# A nanobody against the THUMP domain of a probable tRNA sulfurtransferase

Target, the THUMP domain of the Bacillus velezensis protein: EEICSLLKNIFGIQSFSLAIKCESKLEDIKKTALAAIEGEYKPGNTFKVETKRAYKQFELDTNAMNAEIGGHILKNTDGLTVDVKHPDIPLRIEIREEATFLTIRN

Starting binder, a 126-residue nanobody: EVQLVESGGGVVQPGGSLRLSCAASGFTFSRNGMYWYRQAAGIERELIASIDSRGRTWYVDSVKGRFTISRDNSENTMYLQMNSLRAEDTGLYYCAKIPPYGAADDDKNYDDLFVWGQGTLVTVSS

Folding the sequences together gives this model.
Amino acid sequence: EEICSLLKNIFGIQSFSLAIKCESKLEDIKKTALAAIEGEYKPGNTFKVETKRAYKQFELDTNAMNAEIGGHILKNTDGLTVDVKHPDIPLRIEIREEATFLTIRN
Amino acid sequence: EVQLVESGGGVVQPGGSLRLSCAASGFTFSRNGMYWYRQAAGIERELIASIDSRGRTWYVDSVKGRFTISRDNSENTMYLQMNSLRAEDTGLYYCAKIPPYGAADDDKNYDDLFVWGQGTLVTVSS
Repeated sequence: EEICSLLKNIFGIQSFSLAIKCESKLEDIKKTALAAIEGEYKPGNTFKVETKRAYKQFELDTNAMNAEIGGHILKNTDGLTVDVKHPDIPLRIEIREEATFLTIRN
Repeated sequence: EVQLVESGGGVVQPGGSLRLSCAASGFTFSRNGMYWYRQAAGIERELIASIDSRGRTWYVDSVKGRFTISRDNSENTMYLQMNSLRAEDTGLYYCAKIPPYGAADDDKNYDDLFVWGQGTLVTVSS
């Protein structure tokens, strides 16, 4: 409850979702993203990886980030496909200097 | 037809250097980011370096400071200068063009949308 209130103040969110935190490195983000979606998906679901570099000095481009993360998920799950317009699971990734935050919503 | 052709691989001693080239055709090279992957035996391909259309570079930690990616848009060619080579750098090196995000609706074949060269073998042995 207090953590949820703090997140609203820090992020300026009108509403909030629980976020999963990891280090701002490609391999840590891939592991965290896979773990998150493994707990949520059902065969036949679609997903979308949407990376935002809030830390503008982060060197790897968003196309490569989305491809690496999406590819890792596809290789390590069964029955998931990508739908960028109407995904069942919109996986959002916000990269900041201090940490990266991932959210999943159906 | 989009084609990528790697060259420059070979056998070198630890601490040695190699320069890989990737000749590209069939697309607007200057507008596309380009990538180097490597694959050691029994391991999935690993993204090791990237260079975007503006020349901004990224490296995986294991090669940072030792490898330098570059591009020559007038010759449609990307390079990887590999210095201070180690035994763990042994593998097949591929250049790649990554498809735009969401390019295919059938994503169980997503790896098939990548454009790869044939690979060039780098062997680092004493």

The site centred on the target helix running from Asn63 to Lys75. It was flanked by target loops bearing Lys56 to Asp61 and Leu80 to Lys85, and by a strand bearing Phe47 to Val49. Residues are numbered sequentially along each chain, not by an antibody scheme. Every structure and every effect on binding described here was computed rather than measured.

1. Threonine in place of Arg56, in the binder's CDR2, was predicted to make a far poorer binder than the starting design. The arginine had lain near the like charge of target Arg53, but it had also packed against target Gln57 and hydrogen-bonded to the backbone from Lys56 to Phe58. The candidate could not be placed reliably on the target, perhaps because threonine was too short to supply those bonds.

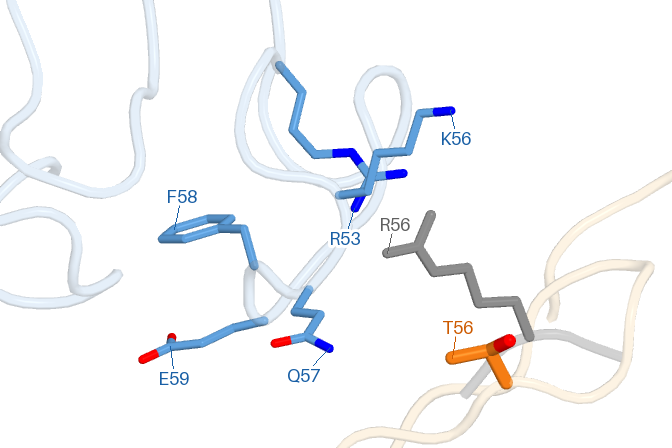
Threonine (orange, new) in place of Arg56 (gray, old), with target Arg53 and Lys56 to Glu59 (blue). Dashes in these pictures mark polar contacts in a single prediction; only those that persist from model to model count as bonds in the text.

2. With glycine in place of Asp106, in CDR3, the computed binding outlook improved, and the mutation was kept. The aspartate had no steady partner, and glycine only grazed target Val82. Nearby, however, binder Ala104 now packed against that valine, and binder Asp105 bonded to the backbone of target Val84, although it also approached the like charge of target Asp83. Glycine's flexibility probably let its neighbours settle.

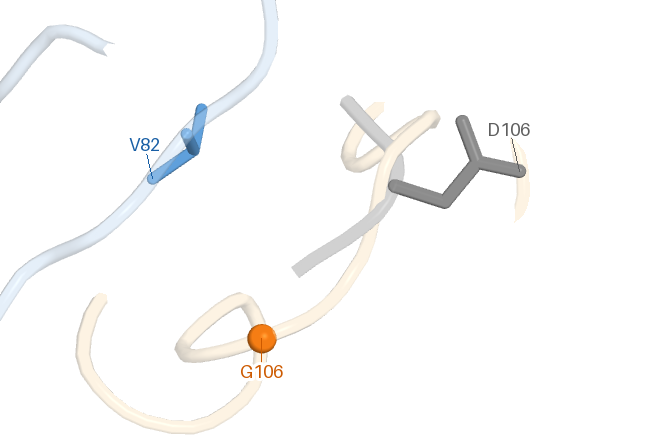
Glycine in place of Asp106 near target Val82, with the old binder laid onto the new pose.

3. The predicted affinity with tryptophan in place of Tyr101, in CDR3, roughly equalled that of the best design so far. The larger ring reached target Phe47, Ala67 and Gly70, but gave up contact with Val84 and the hydrogen bond to the Val49 backbone. Binder Arg56 and Pro99 also lost contacts. Gains and losses apparently cancelled, and tyrosine stayed.

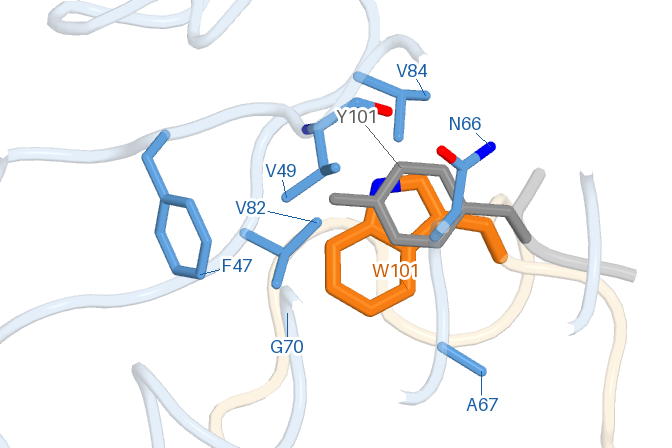
Tryptophan in place of Tyr101, with target Phe47, Val49, Asn66, Ala67, Gly70, Val82 and Val84.

4. Asparagine in place of Asp105, together with tyrosine in place of Phe114, raised modelled binding, and both CDR3 mutations were carried forward. Asparagine kept the bond to the target's Val84 backbone and packed against Asp83 without the former charge repulsion. Tyr114 only brushed target Ala67 and Glu68, whereas phenylalanine had rested against Ala67. Relief of repulsion was a plausible cause, but neither mutation was tried alone.

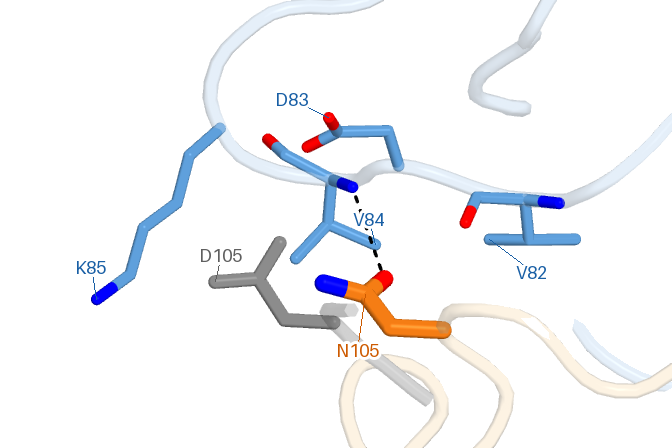
Asparagine in place of Asp105, with target Val82 to Lys85.

5. For serine in place of Tyr101, the prediction was a steep fall in binding. Tyrosine had lain against target Val49, Asn66, Ala67, Val82 and Val84 and bonded to the Val49 backbone, whereas serine scarcely reached Asn63. The binder shifted, regaining contacts through its Arg56 but losing others, including the salt bridge from its Asp61 to target Lys25. A large ring here appeared to anchor the pose.

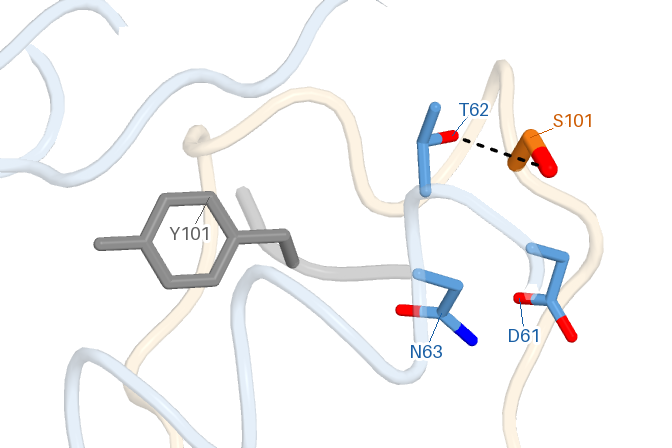
Serine in place of Tyr101 near target Asp61 to Asn63, with the old binder laid onto the new pose.

6. Serine in place of Asp107, in CDR3, was computed to enhance affinity and was retained. Aspartate had made only glancing contact with target Leu74. Serine packed against target Val82, and their backbones formed a hydrogen bond. Elsewhere, binder Ile98 engaged target Asn63 and binder Glu44 met target Lys75, while some packing on target Ala67 and Asp83 lapsed. A small, neutral residue may have let the two backbones draw closer.

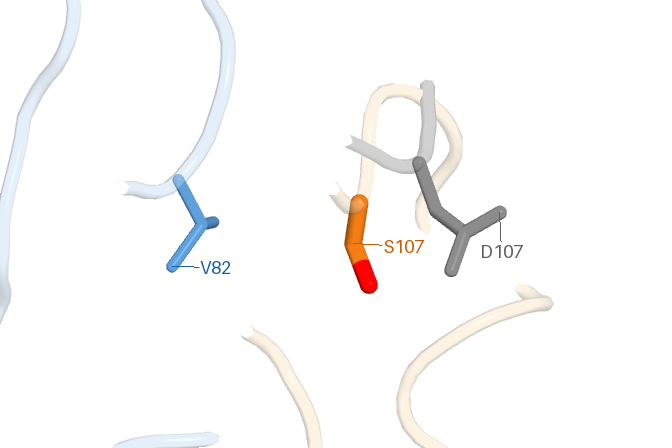
Serine in place of Asp107, with target Val82.

7. Threonine in place of Arg56, tried on this newer background, gave a binder predicted to be on par with the best design so far. By now the arginine had lost its bonds to the target backbone and merely sat near target Arg53. Threonine, lightly touching target Glu59, presumably had little to replace, unlike in the first candidate. Arginine was kept.

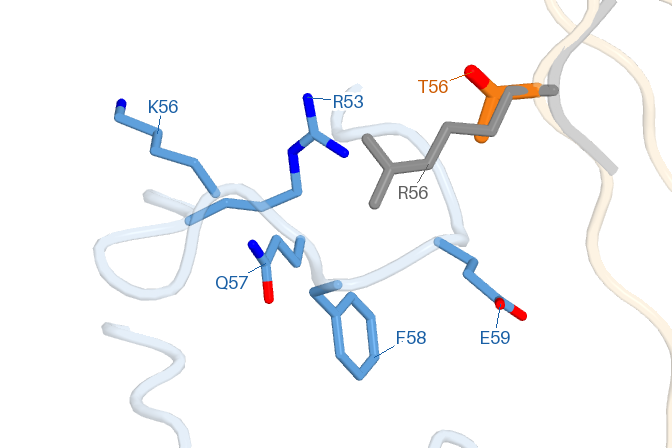
Threonine in place of Arg56, with target Arg53 and Lys56 to Glu59.

8. With arginine in place of Gly106, the modelled binding outlook worsened. Arginine formed a salt bridge with target Asp83 and leaned on Thr81, but the backbone bond that glycine had by then made with target Val82 disappeared. Binder Asn105 also lost its hold on target Val84. Close backbone pairing seemed worth more than an added charge pair.

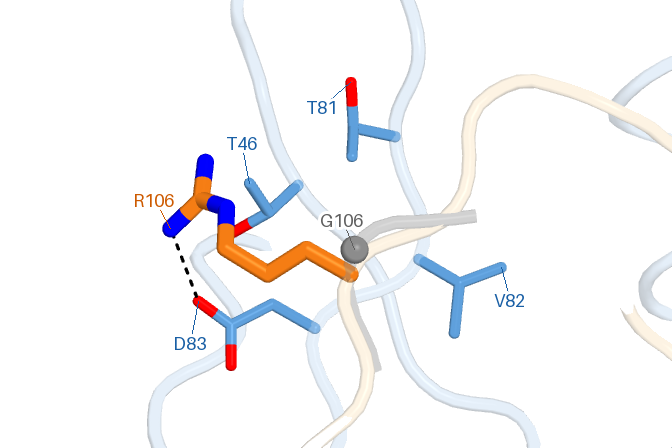
Arginine in place of Gly106, with target Thr46 and Thr81 to Asp83.

9. The affinity expected from phenylalanine in place of Trp58, in CDR2, trailed that of the best design so far. Both rings covered target Glu59 and Leu60, but only tryptophan extended to Leu26. The smaller ring probably buried less of this hydrophobic patch.

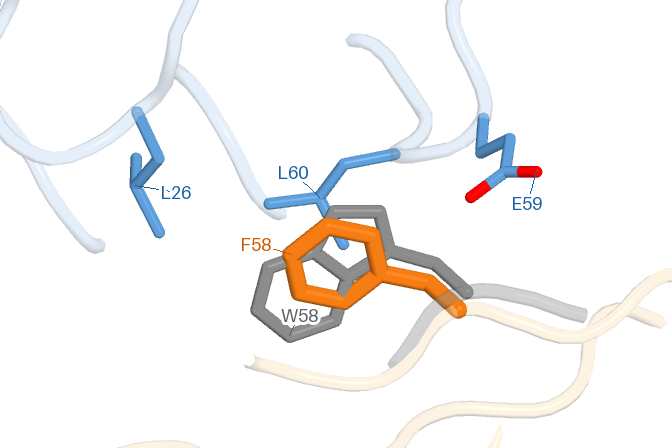
Phenylalanine in place of Trp58, with target Leu26, Glu59 and Leu60.

10. Histidine in place of Asn105 left predicted binding about level and was not adopted. It preserved the packing and backbone hydrogen bond at target Val84 and added contact with Asp83, while binder Ile98 stopped packing against target Asn63. Either polar side chain seemed able to serve here.

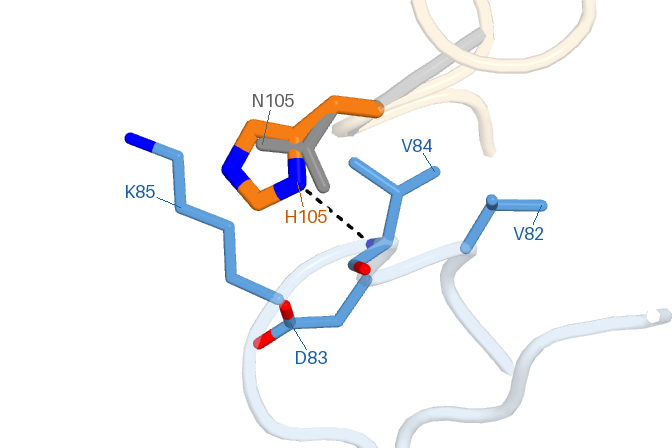
Histidine in place of Asn105, with target Val82 to Lys85.

11. For asparagine in place of Tyr35 (CDR1) with glutamate in place of Tyr110 (CDR3), the forecast was much weaker binding. Tyr35 had hydrogen-bonded to target Asp61 and packed against it and Ala64, while Tyr110 had covered target Gly71 and Lys75. No dependable pose emerged. Removing rings from both ends of the target helix may explain this, although the two effects could not be separated.

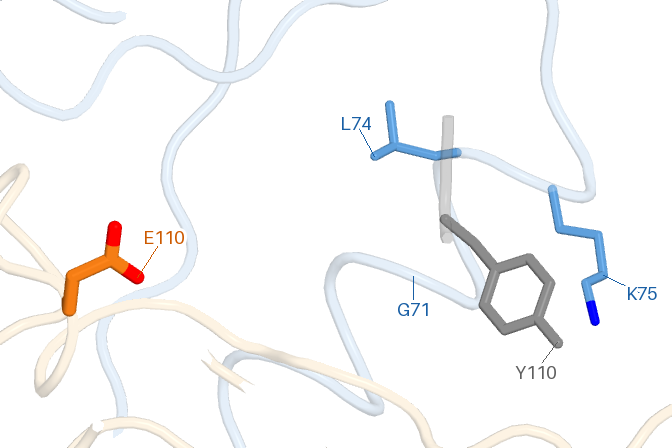
Glutamate in place of Tyr110 near target Gly71, Leu74 and Lys75, with the candidate laid onto the earlier pose.

12. Methionine in place of Gly102, in CDR3, was computed to be roughly neutral for affinity, and glycine remained. Methionine turned a faint contact with target Val84 into real packing, but binder Ile98 lost its packing against target Asn63. The one change may have offset the other.

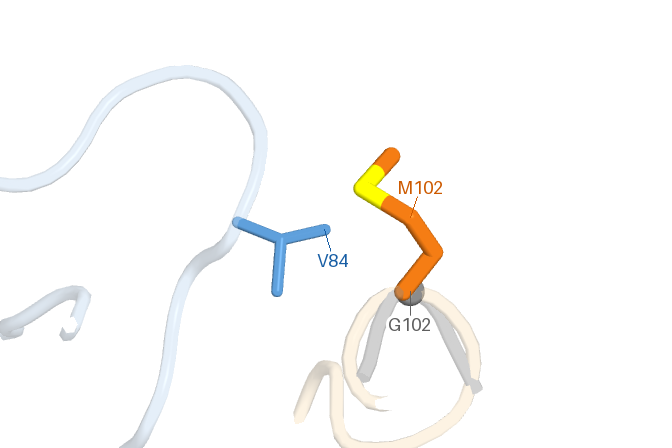
Methionine in place of Gly102, with target Val84.

13. Tryptophan in place of Tyr114 was predicted to make a poorer binder than the best design so far. The tyrosine had by this stage formed hydrogen bonds to target Glu68 and the Ala67 backbone, whereas tryptophan kept only the packing on Ala67. Binder Glu44, Ile98 and Ser107 also lost packing. New contacts, including a salt bridge from binder Asp111 to target Lys75, apparently did not compensate.

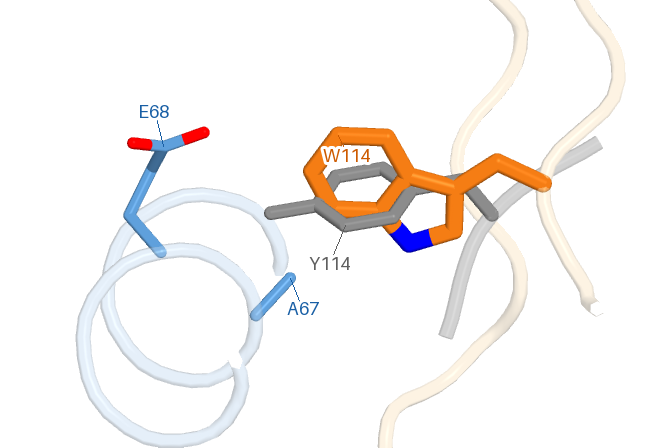
Tryptophan in place of Tyr114, with target Ala67 and Glu68.

14. With valine in place of Asn105, the computed outlook for binding was unfavourable. Valine only skimmed target Val82 and Val84, and binder Ser107 lost its packing on Val82, although binder Tyr110 gained a bond to target Glu68. The likely cost was the hydrogen bond to the target's Val84 backbone, which aspartate, asparagine and histidine had all supported.

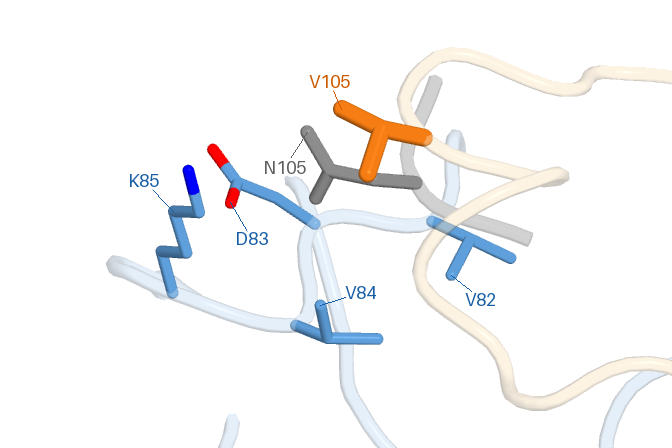
Valine in place of Asn105, with target Val82 to Lys85.

15. The modelled affinity conferred by phenylalanine in place of Tyr35 and methionine in place of Tyr101 fell far below that of the best design so far. Phenylalanine, lacking the hydroxyl, kept target Ala64 but lost Asp61. Methionine held target Asn63 and Asn66 but lost Lys48, Val49, Val82 and Val84. Both positions thus gave up packing and hydrogen bonding, and neither could be blamed alone.

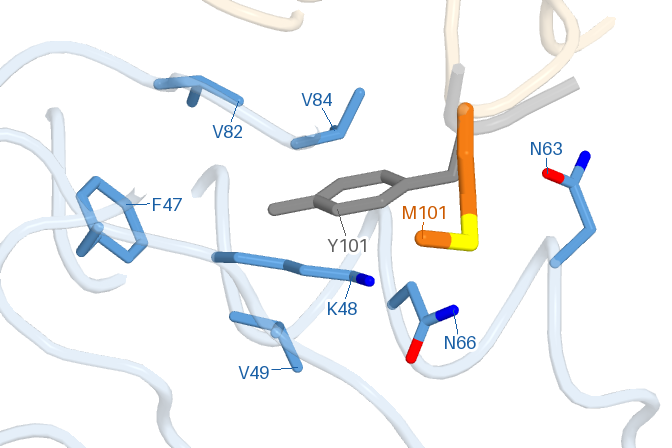
Methionine in place of Tyr101, with target Phe47 to Val49, Asn63, Asn66, Val82 and Val84.

16. For arginine in place of Ile98, in CDR3, predicted binding dropped sharply. Isoleucine had fitted against target Asn63, Ala64 and Ala67, with its backbone bonded to Asn63. The candidate yielded no trustworthy pose, possibly because a long, charged side chain could not fit against this alanine-lined face of the helix.

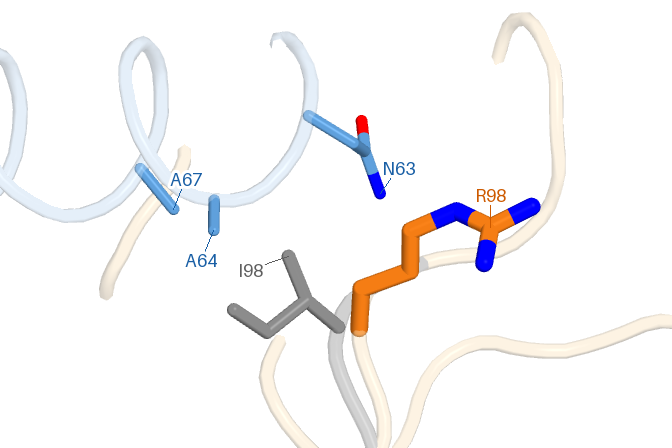
Arginine in place of Ile98 near target Asn63, Ala64 and Ala67, with the candidate laid onto the earlier pose.

The best design overall was the sixth candidate, which differed from the start by Asn105, Gly106, Ser107 and Tyr114. It was predicted to bind far better than the starting design, and its interface was modelled with confidence.

Final sequence: EVQLVESGGGVVQPGGSLRLSCAASGFTFSRNGMYWYRQAAGIERELIASIDSRGRTWYVDSVKGRFTISRDNSENTMYLQMNSLRAEDTGLYYCAKIPPYGAANGSKNYDDLYVWGQGTLVTVSS

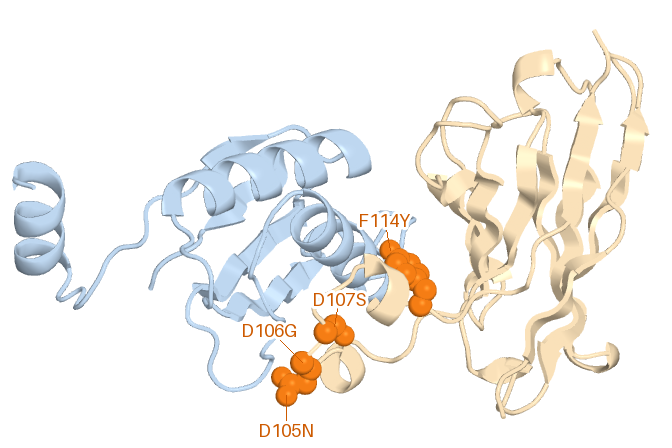
The whole final complex, with the target pale blue, the binder pale orange and the side chains that differ from the start as orange spheres.

The predictions favoured a binder that covered the target helix and paired with the backbone of the adjoining loop. Binder position 101 called for a large aromatic ring, tyrosine or tryptophan, against target Val49, Asn66 and Val82. The helix was best met by the binder's nonpolar Ile98 and hydrogen-bonding Tyr114, and the patch at target Leu26 and Leu60 by the full ring system of binder Trp58. Binder Tyr35 and Tyr110 also appeared worth keeping, though each was changed only alongside another mutation. Opposite target Val82 to Val84, the preferred binder residues were a neutral hydrogen-bonding side chain at 105, glycine at 106 and a small, uncharged serine at 107.

The predictions disfavoured shrinking the binder's rings at 58 and 101, enlarging the ring at 114, putting valine at 105, and placing charged side chains at 98, 106 or 107. Binder Arg56 seemed to matter only while it reached the target backbone, and new salt bridges did not pay when they came at the expense of existing hydrogen bonds and packing.